The target is an HPr family phosphocarrier protein from a Planctomycetales bacterium.

Target sequence: MASKSGSRIVTVTNPEGLHLRPANALASLAKDFSSAVQVSHRGETVDGKSIMSLATLGAGQGVRLTIFATGEDAEEALDAIEALFADGFGENHDQTQETNQTQVGNDP

Starting nanobody, numbered sequentially along the chain: EVQLVESGGGLVQPGGSLRLSCTASGMILRILMMGWYRQAPGNQRELAATITTNGKITYADSVKGRFTISRDKNTVYLQMNSLKPEDTAVYYCHLIAYPSLYDVKAYWGQGTQVTVSS

All structures and all rises or falls in binding here are computed predictions, and none was checked by experiment.

The first round made the mutation V104A in the binder's CDR3, and computed binding went up sharply. The valine had rested against the target's L29, whereas the alanine formed backbone hydrogen bonds with target S28 and L29. The smaller side chain may have let this version of the loop settle closer to the helix. Although binder Y98 lost its hydrogen bonds to target D87 and G90, this design became the template, the basis for further mutations.

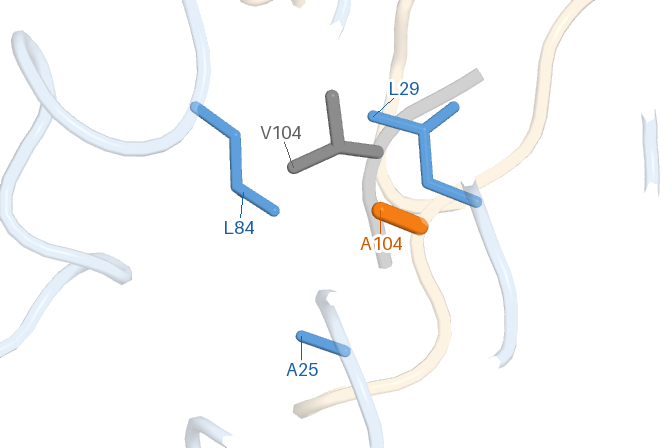
V104A with target A25, L29 and L84, showing the old side chain in gray, the new one in orange and the target's residues in blue. Dashes in these pictures mark polar contacts in a single prediction; only those that persist from model to model count as bonds in the text.

Next came R30E in CDR1 and Y98I in CDR3. Computed binding went down steeply. The arginine had formed a salt bridge with target D87, and the glutamate put a negative charge beside that acid, a plausible source of repulsion. Isoleucine kept the tyrosine's contacts with target L84 and F89, but the binder moved, and the two effects could not be separated.

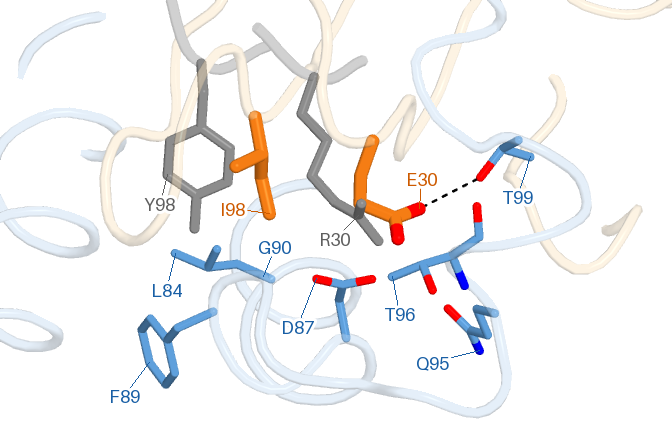
R30E and Y98I with target L84, D87, F89 and G90.

With A104T, computed binding fell far below the template's. The backbone bonds to target S28 and L29 gave way to a hydrogen bond with the backbone of A25, and the binder repositioned. A polar hydroxyl probably suited this greasy spot poorly.

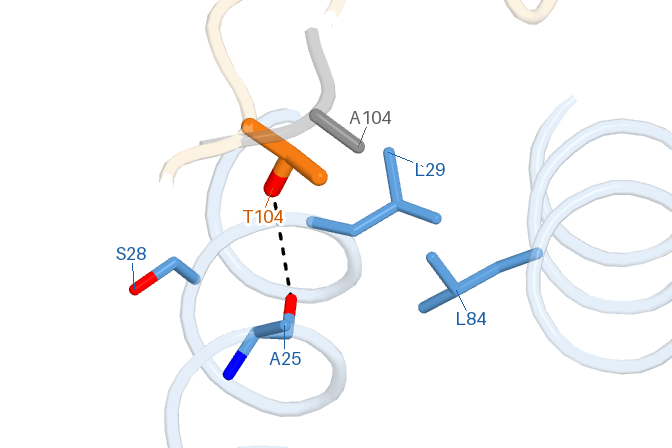
A104T with target A25, S28, L29 and L84.

Round four paired L32F in CDR1 with A106G in CDR3, and computed binding went down a long way. Phenylalanine added target A83 to the leucine's contacts with L84 and D87. Glycine kept the backbone bond to target D32 but lost the alanine's packing against D32 and F33. Either the added bulk or the missing methyl could have been responsible.

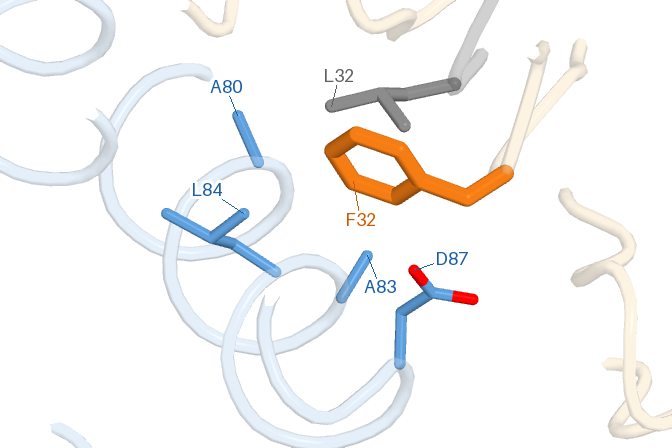
L32F with target A80, A83, L84 and D87.

K56R in CDR2, together with Y98L, brought a large drop in computed binding. Arginine kept the lysine's salt bridge to target E82 and added one to D79, but approached the positive R8. Leucine held target L84 while losing F89. The extra salt bridge evidently did not offset the other changes.

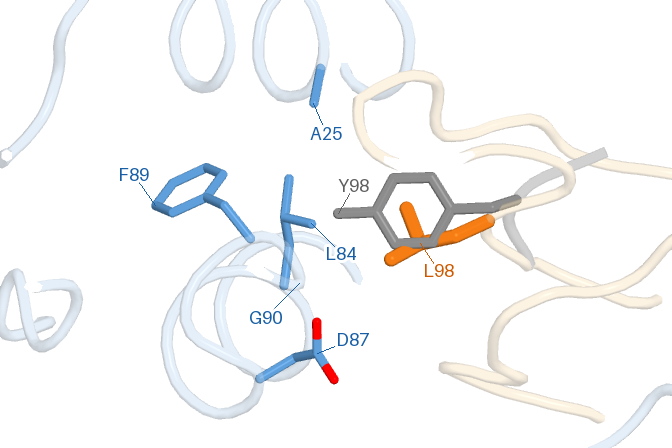
Y98L with target A25, L84, D87, F89 and G90.

The sixth round tried L101F and A104L in CDR3, and computed binding went down heavily. Position 101, previously without a steady partner, now met target D94. Leucine at 104 touched target L29 and L84, but the backbone bonds to S28 and L29 vanished, perhaps because the longer side chain held the loop off the helix.

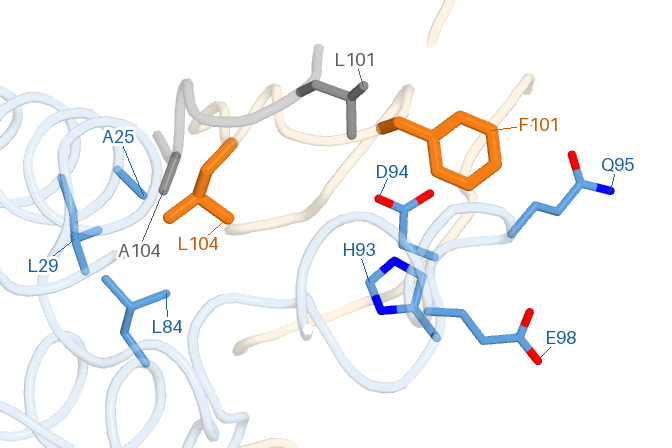
L101F and A104L with target A25, L29, L84 and D94.

After Y102T and A106N, computed binding was much lower. The tyrosine had lain against target R21 and E91 and hydrogen-bonded to N24, A25 and E91, while threonine kept only the backbone bond to N24. Asparagine gained a hydrogen bond to target D32. Losing the ring seemed the likelier cost, though neither mutation was tested alone.

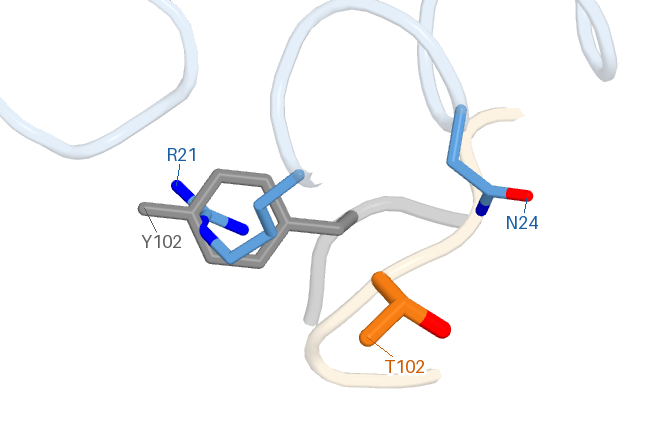
Y102T with target R21 and N24, the old binder laid onto the new pose.

Round eight combined I51V in CDR2 with A106F, and computed binding went down substantially. Neither residue at 51 had a steady target contact. Phenylalanine still touched target D32 and F33, but the backbone bond to D32 was lost and the binder shifted, suggesting too little room for a ring.

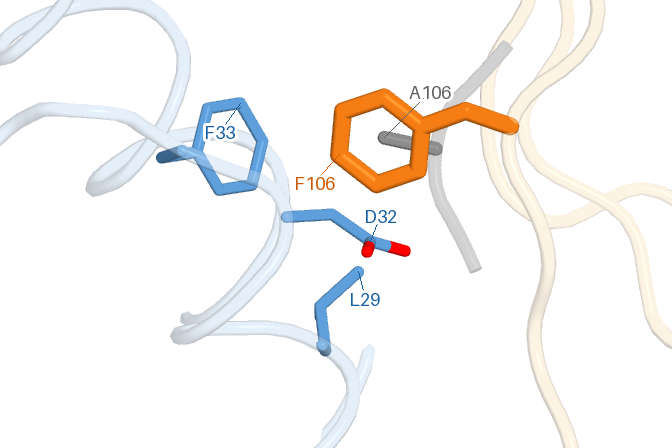
A106F with target L29, D32 and F33.

Then came Y102W and D103R in CDR3, and computed binding went up. Tryptophan gave up target E91 but lay against L20, R21 and N24, keeping the backbone bond to A25. Arginine rested on target S28, where aspartate had made a hydrogen bond. Nearby, binder L101 gained a backbone bond to target R21, and Y98 a bond to the backbone of F89. The broader ring may have covered the helix better, though the gain belonged to the pair. Both entered the template.

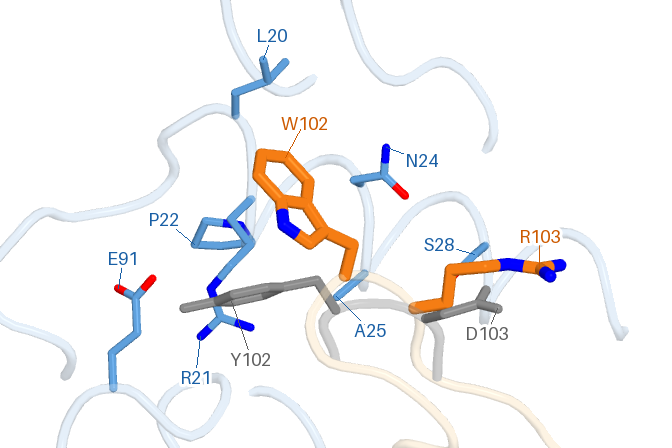
Y102W and D103R with target L20, R21, N24, A25, S28 and E91.

In round ten, L32V in CDR1 and T53S in CDR2 sent computed binding up. Valine kept target L84 and D87 and added A83. Serine hydrogen-bonded to D87, where threonine had had no steady partner. Slightly smaller side chains may have fitted this helix more snugly, and both were carried forward.

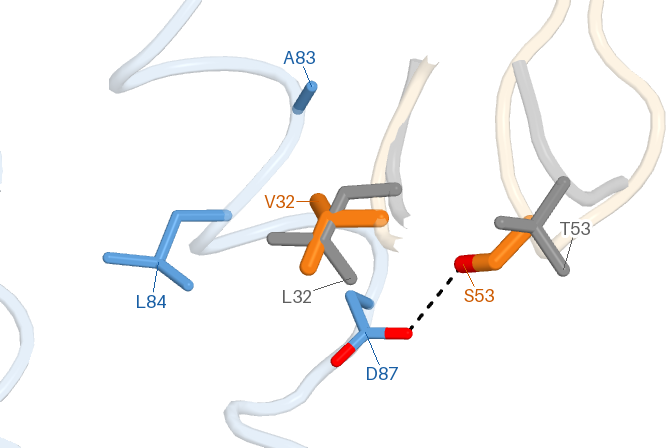
L32V and T53S with target A83, L84 and D87.

R103K left computed binding about level. Lysine leaned on target S28 as arginine had, so that contact did not seem to need arginine's particular head group. The template kept R103.

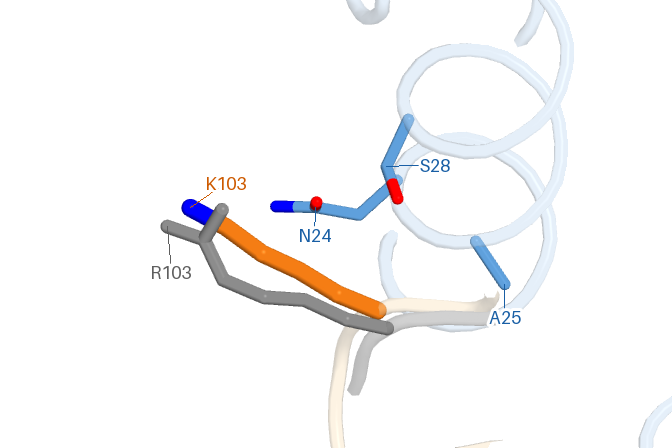
R103K with target N24, A25 and S28.

S53N with R103F produced no real change in computed binding. Asparagine preserved the hydrogen bond to target D87, and phenylalanine the contact with S28. A positive charge at 103 thus looked dispensable, but neither mutation was kept.

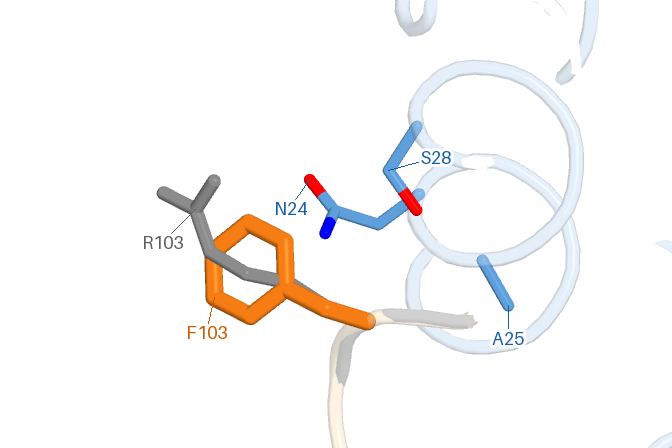
R103F with target N24, A25 and S28.

Round thirteen introduced I31V in CDR1 and L101F, and computed binding held steady. Position 31 only grazed target D87 with either residue. Phenylalanine reproduced the leucine's packing and backbone bond with target R21, so the ring apparently offered nothing extra.

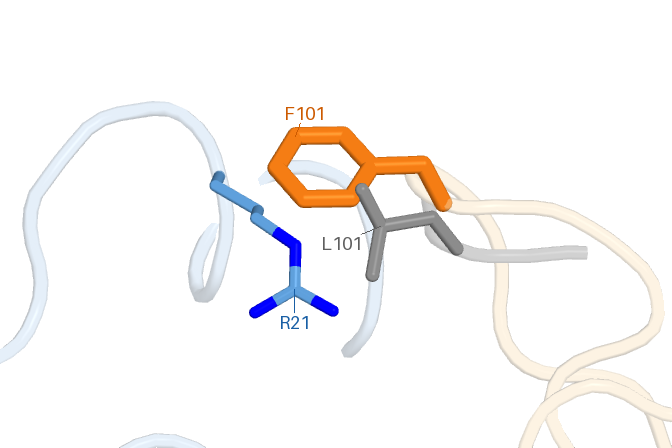
L101F with target R21.

With I96L and Y98R in CDR3, computed binding went down. Leucine kept target L29 but traded A80 for F33. Arginine retained the tyrosine's contacts with target L84 and F89 but lost A25. The binder also slid, taking its V32 away from target A83, L84 and D87, which may explain the loss.

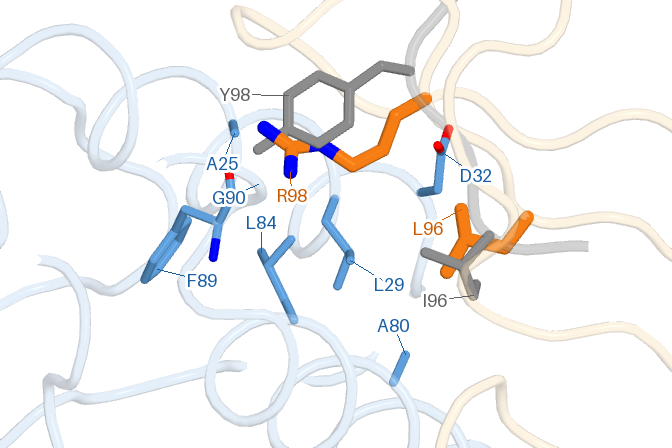
I96L and Y98R with target A25, L29, A80, L84 and F89.

N54K in CDR2 and K105M in CDR3 made little difference to computed binding. The asparagine had only brushed target A86, while the new lysine lay along A86, D87 and Q95. Methionine gave up the salt bridge from 105 to target D32. A gain and a loss may have cancelled, or both may have been minor.

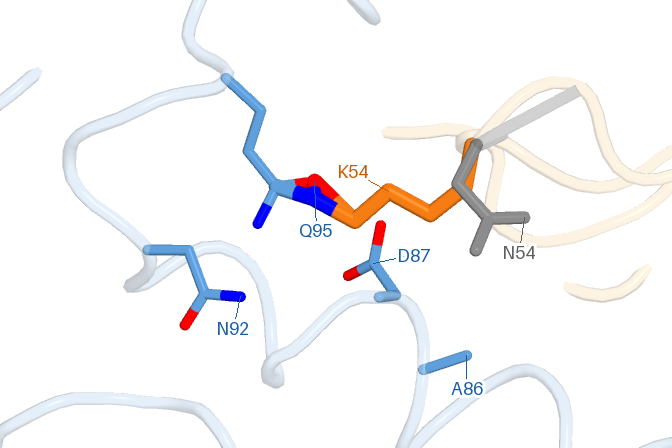
N54K with target A86, D87 and Q95.

The sixteenth round made I96V and A104V, and computed binding stayed about the same. Valine at 96 still met target L29 and A80. Valine at 104 added L29 packing and, unlike in the starting design, made the backbone bonds to S28 and L29. With different neighbours and an adjusted pose it could apparently fit, suggesting that backbone pairing mattered more than alanine itself.

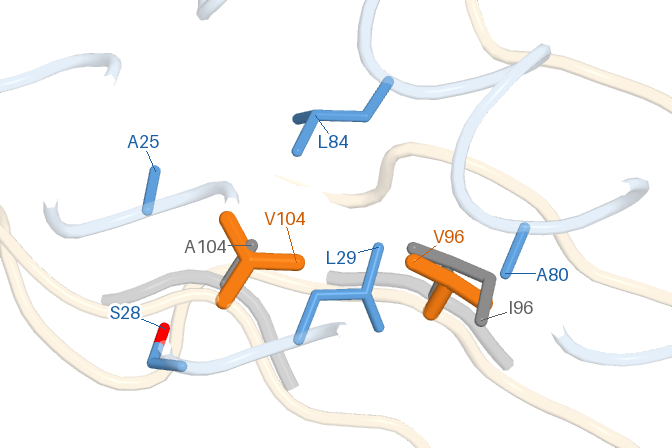
I96V and A104V with target A25, S28, L29, A80 and L84.

For S53A with Y98R, computed binding was essentially unchanged. Alanine lost the hydrogen bond to target D87. Arginine lost the packing against target A25, L84 and F89, keeping the bond to F89's backbone. The contacts did not explain this tolerance, but neither the serine nor the tyrosine appeared essential.

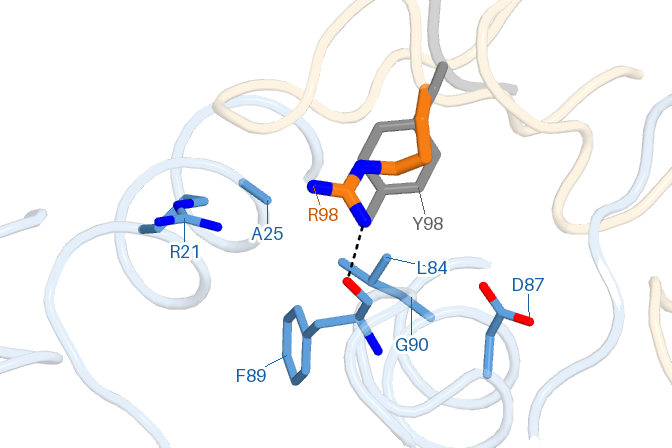
Y98R with target A25, L84, D87 and F89.

I96L and A104G followed, and computed binding went down by a wide margin. Leucine kept target L29 and A80. Glycine kept the backbone bonds but lost the alanine's contacts with target A25 and L84. An empty pocket or a floppier loop could account for this, although I96L had also been part of an earlier decline.

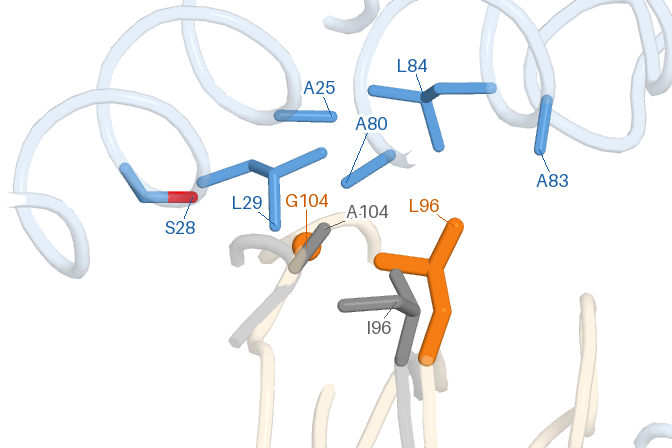
I96L and A104G with target A25, S28, L29, A80 and L84.

Round nineteen tested R103Q, and computed binding hardly moved. Glutamine rested on target S28 just as arginine had, again suggesting little chemical preference there.

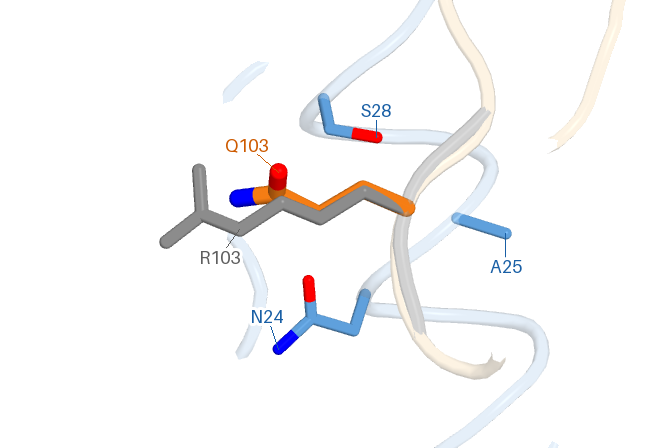
R103Q with target N24, A25 and S28.

The best design overall was the template from round ten, carrying L32V, T53S, Y102W, D103R and V104A. Its computed binding was far above the starting nanobody's.

Final sequence: EVQLVESGGGLVQPGGSLRLSCTASGMILRIVMMGWYRQAPGNQRELAATITSNGKITYADSVKGRFTISRDKNTVYLQMNSLKPEDTAVYYCHLIAYPSLWRAKAYWGQGTQVTVSS

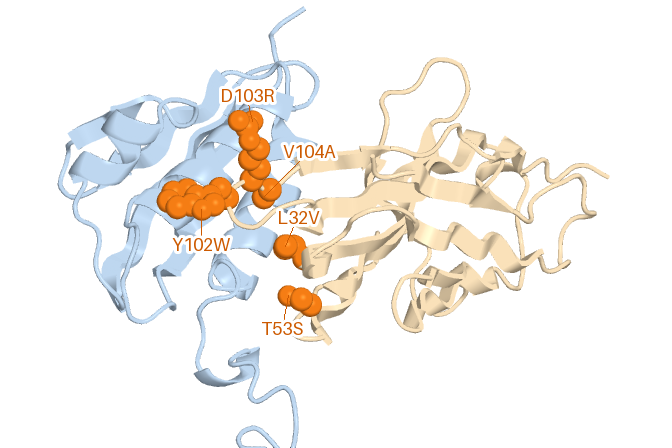
The whole final complex, with the target in pale blue, the binder in pale orange and the side chains that differ from the start as orange spheres.

For this target, the predictions favor a CDR3 lying close along the helix from L20 to D32, held by backbone hydrogen bonds from binder positions 101, 102, 104 and 106. They favor a large aromatic at 102, against target L20, R21 and N24, and a small nonpolar side chain at 104, against target A25 and L84. Alanine served there, as did valine in one setting, while designs with threonine, leucine or glycine fared much worse. Alanine was also preferred at 106, beside target D32 and F33, although every alternative came with a second mutation.

Along the target's helix from E76 to D87, the predictions favor compact hydrophobic residues: valine at binder position 32, against target A83 and L84, and isoleucine or valine at 96, between target A80 and L29. Arginine at binder position 30 complements target D87. Tyrosine at 98 covers target L84 and F89, though arginine was tolerated once, and positions 53 and 103 are permissive. They argue against placing an acid beside target D87, stripping the ring from binder position 102, or adding bulk that pries the CDR3 backbone off its helix.